# Substitutions in a minibinder against a Rap1a immunity protein domain

The target is the Rap1a immunity protein domain-containing protein of Parashewanella spongiae.

Target sequence: MWKKALVATLAVASSTTSADFFDGNELVHRLNGGDANTSFSKGLAAGFIVGVYDTVGSKYCPPSNIYTGQLYLVVRKYLDANPEQLQSPASKLVEEAVAEAFPCDKPYK

Starting binder sequence: DLLEELRRLVERLRDLAKNNPYFKYFYYSLEFGLAAIIDAGDDDELNNPAVRREIREFASKMLRKARERGEAKIAEVAEEIIRLA

The two are predicted to dock like this:
């Protein structure tokens, strides 16, 4: 239906307008070492996760002493649990993982 | 040496990107990528053509984005990384 032509303008404002140049598939691939199984590719992916966390993490309630390794595991668990979402921007998926793991009204125990 | 020159360039990127969240993603990715090579204790990874190619491809993405956004000094850093790798 051509009345959905306004949907085409929505595509311009799609999730690709964020500061993301990876999707979730690429993030998972690099977390696994990339094509050549390199330490560099794994570190590149881990650094991206930390960069997103540094930018958006204050919106959520992670522990003040969170280790980078814990953050990495939280994100990997989210990606593994949500394979149908891996075409989304990786920065969105990282933020969603943090939001799910560390909500600000979460019971502390 | 090559690793030390790359790290110096990434430190320059940190300073240039401090007020730009988008380019902070490039900084963190490169910083942690190089740190992973160091932590693995295998400086020979920088002699691996696949690693060099990954560095160049990532820096090329940074160069394109820096030019699109008018970040001339970040583009210069990206060009130097591509040249060294």
């Amino acid at each position: 239906m051509w009345k959905k032509a306004l949907v085409a303008t929505l595509a311009v404002a799609s999730s690709t307008t964020s500061a993301d140049f990876f999707d979730g598939n690429e993030l998972v691939h690099r977390l696994n070492g990339g094509d050549a199984n390199t330490s560099f590719s794994k570190g590149l992916a881990a650094g991206f996760i930390v960069g997103v966390y540094d930018t958006v993490g204050s919106k959520y309630c992670p522990p003040s002493n969170i280790y980078t390794g814990q953050l990495y595991l939280v994100v990997r668990k989210y990606l593994d649990a949500n394979p149908e979402q891996l075409q989304s921007p990786a920065s969105k998926l990282v933020e969603e993982a943090v939001a799910e793991a560390f909500p600000c009204d979460k019971p502390y125990k | 040496d090559l690793l030390e020159e790359l790290r110096r360039l990434v430190e320059r990127l940190r300073d240039l990107a401090k007020n730009n969240p988008y380019f902070k993603y490039f900084y963190y990715s490169l910083e942690f990528g190089l740190a992973a090579i160091i932590d693995a204790g295998d400086d020979d990874e920088l002699n691996n053509p696949a690693v060099r190619r990954e560095i160049r491809e990532f820096a090329s993405k940074m160069l394109r984005k820096a030019r699109e956004r008018g970040e001339a000094k970040i583009a210069e850093v990206a060009e130097e990384i591509i040249r060294l790798a």

All structures and binding outcomes here are computed predictions, and none has been tested by experiment.

Round 1. The starting binder, which serves as the reference, receives Tyr27→Phe + Phe32→Ala + Gly33→Ala + Ala75→Val. Predicted affinity decreases. In binder helix 2, Phe32 lies across the target's Gly43, Ala46, Gly47 and Val50, whereas Ala32 reaches only Gly43. Ala33 fits more closely than glycine against target Phe40, Gly43 and Leu44, and positions 27 and 75 make no lasting contact in either form. Losing the ring may cost packing, but its effect cannot be separated from the other changes. The reference is kept.

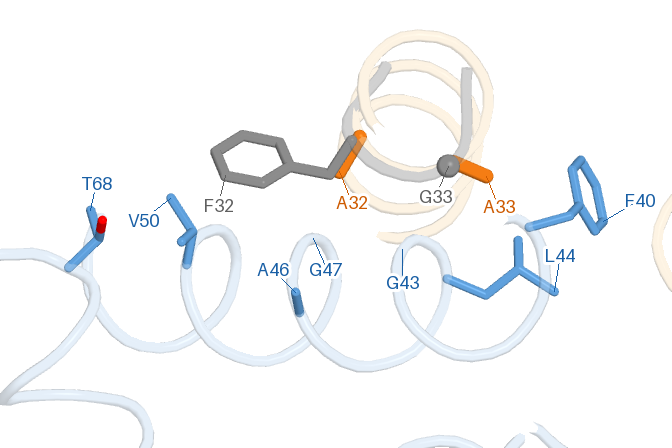
Phe32→Ala + Gly33→Ala near target Phe40, Gly43, Leu44, Gly47 and Val50, with old side chains in gray, new ones in orange and target residues in blue. Here and below, any dashes link polar atoms that lie close in one sampled model; a bond that most other predictions lack is treated as absent in the text.

Round 2. With Tyr22→Leu, in helix 2, predicted binding is improved. The tyrosine only grazes the target loop at Asp20 and Phe21, while leucine settles against Ala19 and Phe21. Nearby, binder Lys24 gains packing with target Asp54 and a hydrogen bond to Thr55, which binder Tyr25 now also touches. The smaller aliphatic side chain probably fits this loop better and lets the helix sit closer. This variant becomes the reference.

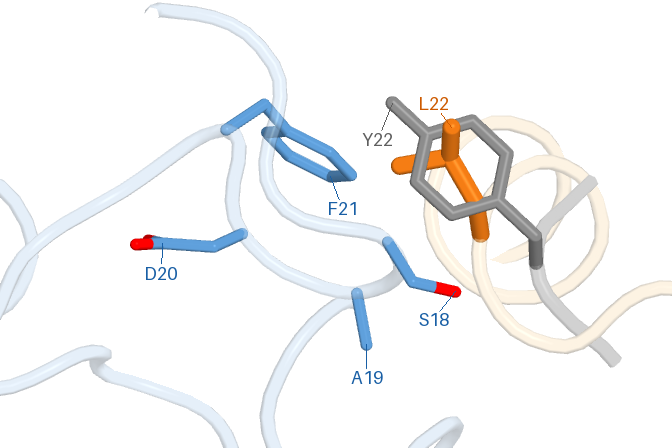
Tyr22→Leu beside target Ala19, Asp20 and Phe21.

Round 3. Helix 2 receives Tyr25→Arg + Phe26→Ala + Phe32→Gly + Gly33→Ala, and predicted affinity increases. Arg25 keeps the tyrosine's contacts with target Phe48 and Val52, gives up Phe21, Gly51 and Thr55, and adds packing with Ser91 and a salt bridge to Asp20. Arginine suits such a site because it has a nonpolar stem and a charged tip. Ala26 still touches target Phe21. Gly32 loses the ring's packing, but Ala33 rests against target Phe40 and Leu44 and forms a backbone-to-backbone hydrogen bond with Gly43. Binder Lys24 loses its newly gained contacts, and Leu22 leaves target Ala19.

Small residues may let the helix approach the glycine-rich target surface closely. However, round 1 also shrinks position 32 and introduces Ala33, so those moves are not enough in every setting. No single substitution can be credited, and all four enter the reference.

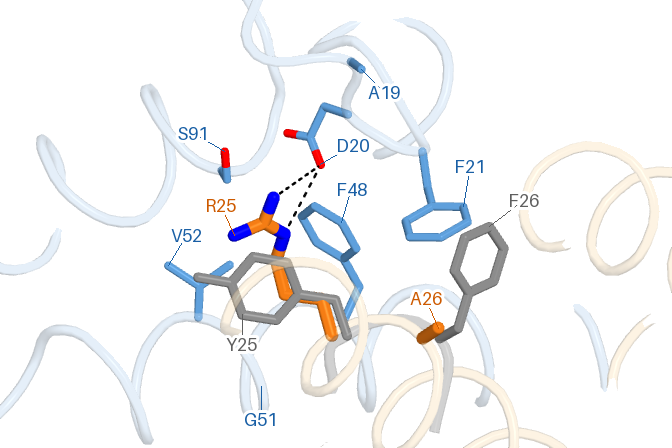
Tyr25→Arg + Phe26→Ala among target Asp20, Phe21, Phe48, Val52 and Ser91.

Round 4. Lys65→Arg, in helix 3, leaves predicted binding essentially unchanged. The lysine runs along target Ala19, Asp20 and Phe21 and hydrogen bonds to the Asp20 backbone. Arginine keeps the positive charge but touches only Ala19, which suggests that the other contacts contribute little. The reference retains Lys65.

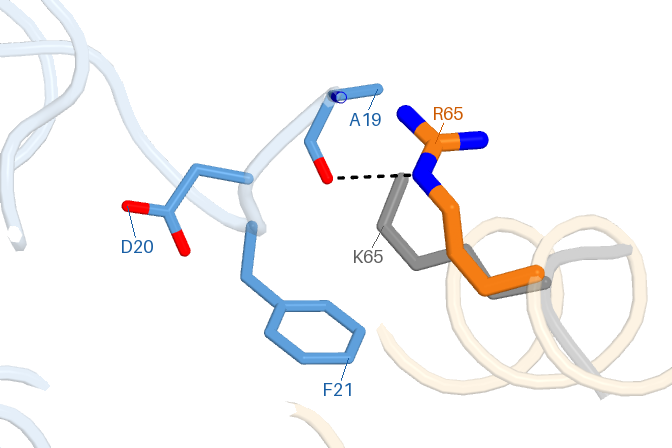
Lys65→Arg beside target Ala19, Asp20 and Phe21.

Round 5. After Phe58→Ile, also in helix 3, predicted affinity is about the same. The ring fills a hydrophobic patch formed by target Phe21, Phe22 and Leu44, of which isoleucine reaches only Phe21. Binder Glu54 also loses some packing. New contacts may compensate, including binder Leu46 against target Phe40 and a salt bridge from binder Glu57 to target Arg30. Phe58 stays.

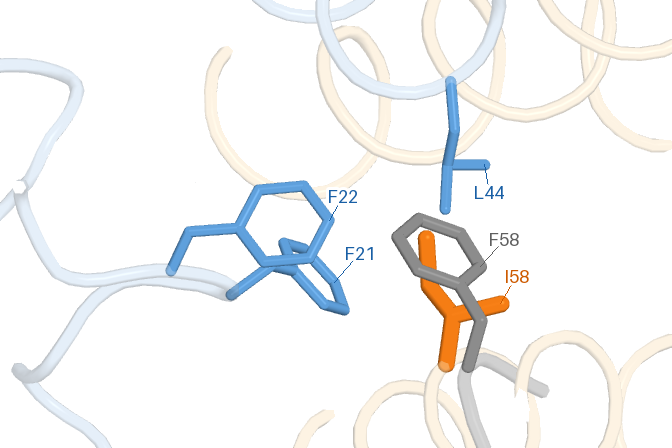
Phe58→Ile with target Phe21, Phe22 and Leu44.

Round 6. The combination Arg25→Lys + Ser29→Lys + Lys61→Arg + Lys65→Met sharply reduces predicted binding. Lys25 loses the salt bridge to target Asp20 and the packing with Phe48 and Val52. Lys29 reaches the Asp20 backbone and Phe22, but lacks serine's hydrogen bond to the Phe48 backbone. In helix 3, Lys61 pairs with target Glu26 and binds the Phe21 backbone, whereas Arg61 lies near the like charge of Arg30. Met65 keeps only Phe21, and binder Lys24 loses its salt bridge to target Asp54. Disrupted charge pairing is a plausible cause, and it shows that swapping lysine and arginine need not preserve an interaction. The variant is discarded.

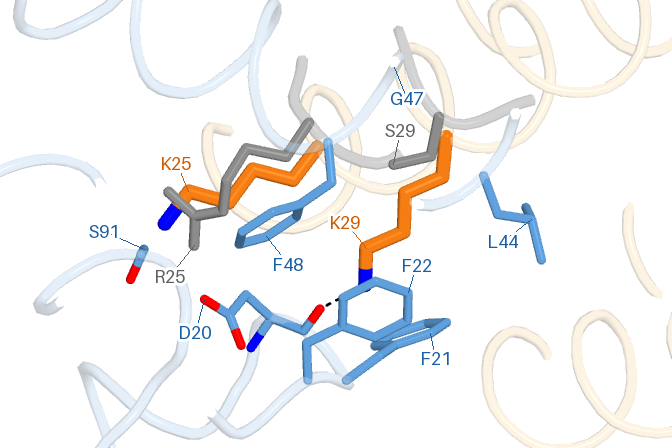
Ser29→Lys + Arg25→Lys near target Asp20, Phe22, Leu44, Phe48 and Ser91.

Round 7. With Tyr28→Leu + Ala33→Gln + Ala40→Val + Phe58→Trp, predicted affinity decreases greatly. The variant has no reliably modelled binding position, so only the old contacts offer clues. Binder Tyr28 covers target Val50 and Gly51 and hydrogen bonds to Asp54, which a leucine side chain cannot do. Ala33 sits tight against the target helix, Ala40 just brushes Ser39, and Phe58 already fills its patch. Enlarging these three could cause crowding, though the cause remains uncertain. The reference stands.

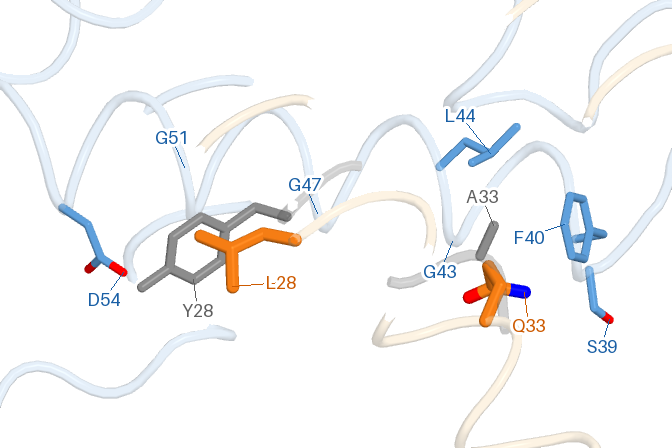
Tyr28→Leu + Ala33→Gln near target Phe40, Gly43, Leu44, Gly51 and Asp54.

Round 8. Ser29→Gly, in helix 2, makes little difference to predicted binding. Serine packs with target Leu44 and Phe48 and hydrogen bonds to the Phe48 backbone, while glycine only skims this surface. Binder Phe23 gains contact with target Phe21, and binder Glu54 loses Ser41 and Leu44. The serine's hydrogen bond thus appears dispensable, but Ser29 is retained.

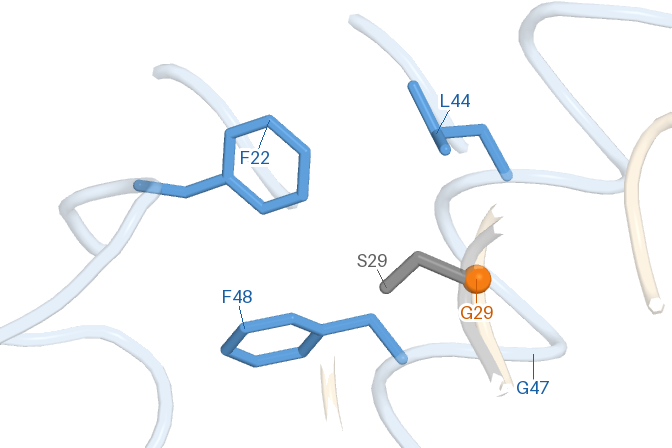
Ser29→Gly facing target Leu44, Gly47 and Phe48.

Round 9. Predicted affinity holds about level with Phe58→Leu. Like isoleucine, leucine keeps target Phe21 and loses Phe22 and Leu44. Binder Leu46 and Glu57 again find target Phe40 and Arg30, respectively. The two results suggest that a somewhat smaller hydrophobic residue can stand in for the ring. The reference keeps Phe58.

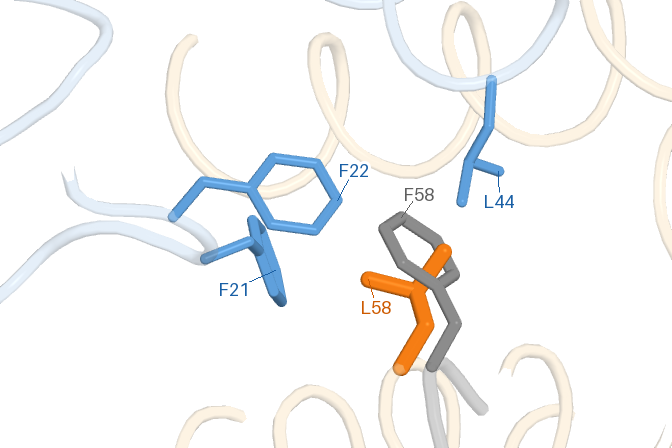
Phe58→Leu with target Phe21, Phe22 and Leu44.

Round 10. When Arg69→Gln is made in helix 3, predicted binding is effectively unchanged. The arginine makes only glancing contact with target Ser18 and Ala19, and glutamine makes no steady contact. A charge at the rim, with no salt bridge to the target, probably has little to lose. Arg69 remains.

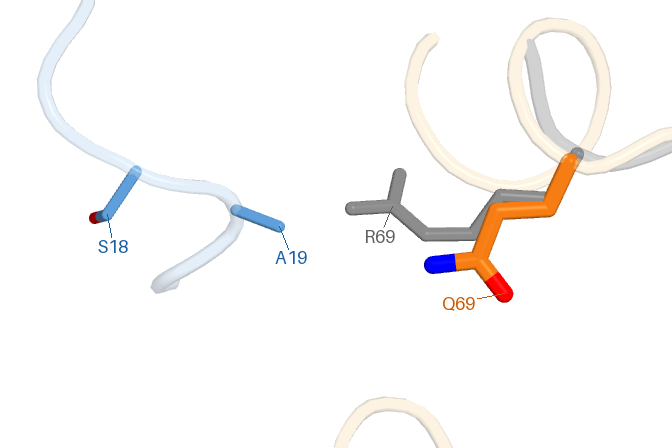
Arg69→Gln near target Ser18 and Ala19.

Round 11. For Leu22→Phe + Tyr28→Gln + Glu45→Asp + Lys65→Glu, predicted binding is reduced. Phe22 adds target Asp20 to its contact with Phe21. Gln28 preserves the hydrogen bond to target Asp54 but loses packing with that residue and Val50. In the binder loop, Glu45 hydrogen bonds to the backbone of target Ser39 and Phe40, which the shorter aspartate does not reach. Glu65 withdraws from target Asp20, perhaps through charge repulsion, and the salt bridge from binder Lys24 to target Asp54 disappears. Any of these losses could contribute, and none of the substitutions is kept.

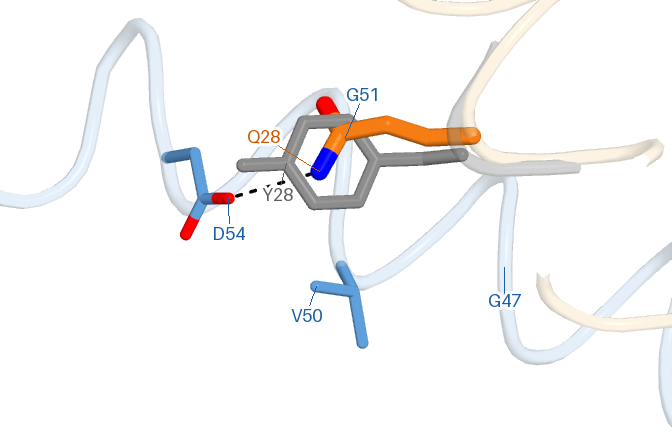
Tyr28→Gln against target Gly47, Val50, Gly51 and Asp54.

Round 12. Leu22→Val + Ala33→Arg + Glu45→Ala + Phe58→Met brings a large decrease in predicted affinity. No dependable complex emerges, so new contacts cannot be assigned. In the reference, binder Leu22 and Phe58 touch target Phe21, Glu45 binds the target backbone, and Ala33 is enclosed by Phe40, Gly43 and Leu44. Arginine probably cannot fit that last space. Round 7 also enlarges position 33 and fares similarly, although neither round tests it alone. The reference is retained.

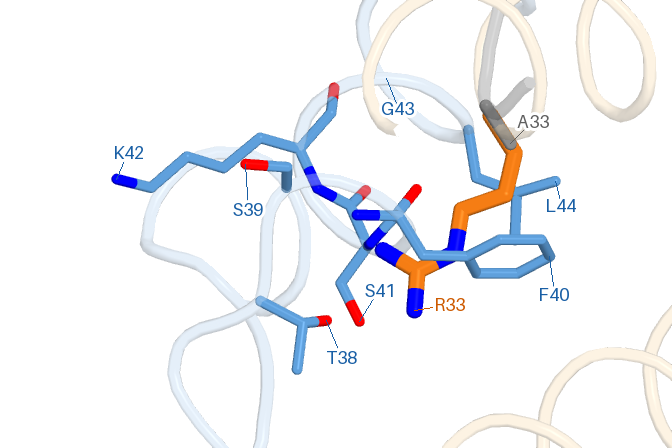
Ala33→Arg, with the variant laid onto the reference pose, near target Phe40, Gly43 and Leu44.

Round 13. The charge reversal Glu45→Lys leaves predicted affinity much as it was. Lysine gives up all of the glutamate's contacts with target Thr38, Ser39 and Phe40, while binder Glu54 shifts its hydrogen bond from target Ser41 to Thr38. The loop's hydrogen bonds evidently matter little, so their loss alone is unlikely to explain rounds 11 and 12. Glu45 stays.

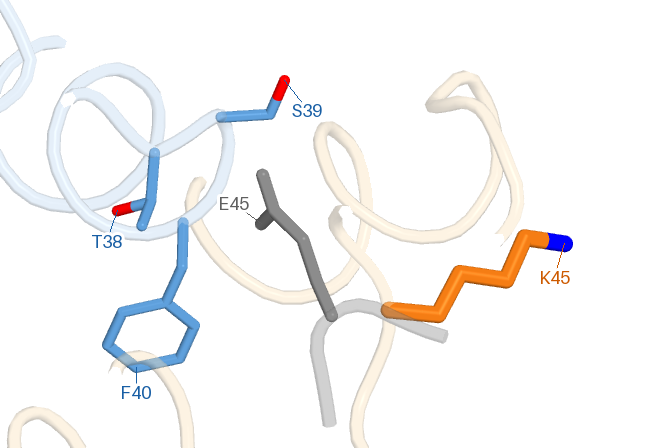
Glu45→Lys beside target Thr38, Ser39 and Phe40.

Round 14. Predicted affinity decreases with Leu22→Ile + Ala36→Ile + Glu45→His + Phe58→Tyr. Ile22 adds target Ala19, Ile36 in helix 2 adds Gly43, and Tyr58 keeps the ring's partners. His45 touches only Ser39. Elsewhere, binder Pro21 and Ser29 lose packing with target Thr55 and Phe48, respectively. Bulk at position 36 might displace the helix, or the tyrosine hydroxyl might suit its nonpolar patch poorly, but the contacts give no clear explanation. The variant is set aside.

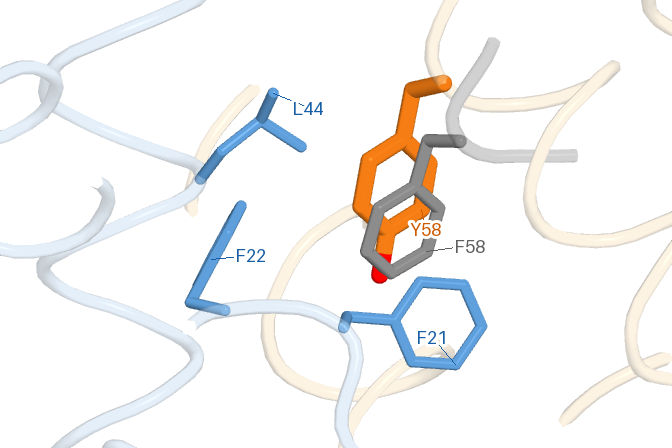
Phe58→Tyr with target Phe21, Phe22 and Leu44.

Round 15. With Asp42→Lys, in the binder loop, predicted binding is nearly unchanged. Aspartate hydrogen bonds to target Ser39, which lysine scarcely reaches. Binder Ile37 and Leu46 gain packing with target Ser39 and Phe40, respectively, perhaps offsetting the loss. The reference keeps Asp42.

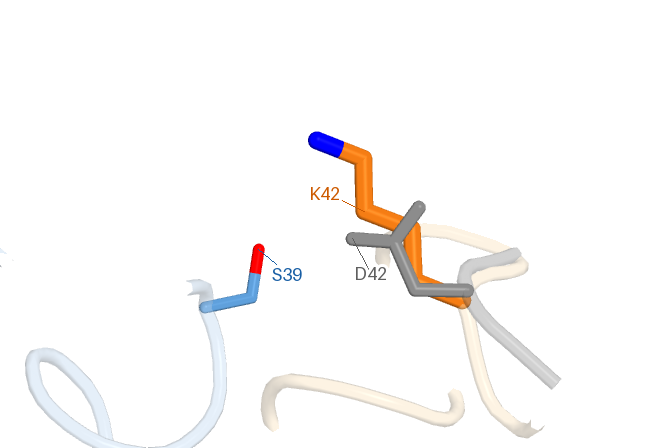
Asp42→Lys next to target Ser39.

Round 16. Ile55→Val, in helix 3, produces no appreciable change in predicted affinity. Both branched side chains rest against target Phe40, so the extra carbon of isoleucine seems unnecessary. Binder Glu54 loses contact with target Ser41 and Leu44 at no evident cost. Ile55 is retained.

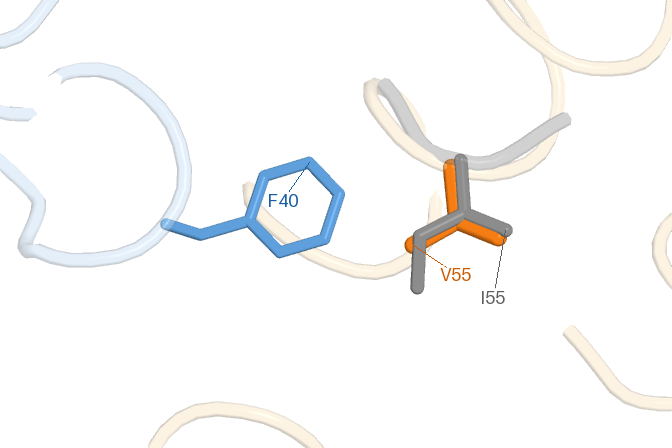
Ile55→Val against target Phe40.

The best design overall is the one from round 3, carrying Tyr22→Leu + Tyr25→Arg + Phe26→Ala + Phe32→Gly + Gly33→Ala. Its interface is modelled with confidence, and its predicted binding is greatly improved over the start.

Final binder sequence: DLLEELRRLVERLRDLAKNNPLFKRAYYSLEGALAAIIDAGDDDELNNPAVRREIREFASKMLRKARERGEAKIAEVAEEIIRLA

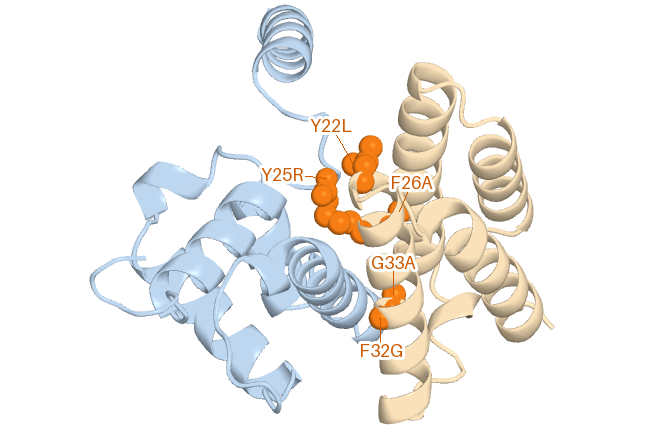
The final complex, with the target in pale blue, the binder in pale orange and the side chains that differ from the start as orange spheres.

The predictions favor a binder whose helix 2 lies close along the target helix bearing Gly43, Gly47 and Gly51. They favor leucine over tyrosine at binder position 22, against target Phe21, and this is the only gain traced to a single substitution. Evidence from combined changes supports Arg25, to pair with target Asp20 while covering Phe48 and Val52, and Tyr28, to supply both a ring and a hydrogen bond to Asp54. The best design has small residues at 26, 29, 32, 33 and 36.

On helix 3, the predictions favor hydrophobic residues against the target's aromatic rings: Phe, Leu or Ile at 58 for Phe21, and Ile or Val at 55 for Phe40. Lys61 and Lys24 complement target Glu26 and Asp54, respectively. Binder positions 42, 45 and 69 tolerate the loss of their contacts, and 65 accepts either lysine or arginine. The changes to avoid, each inferred from combined substitutions, are a long side chain at 33, removal of the ring at 28, and disruption of the charge pairs at 25 and 61.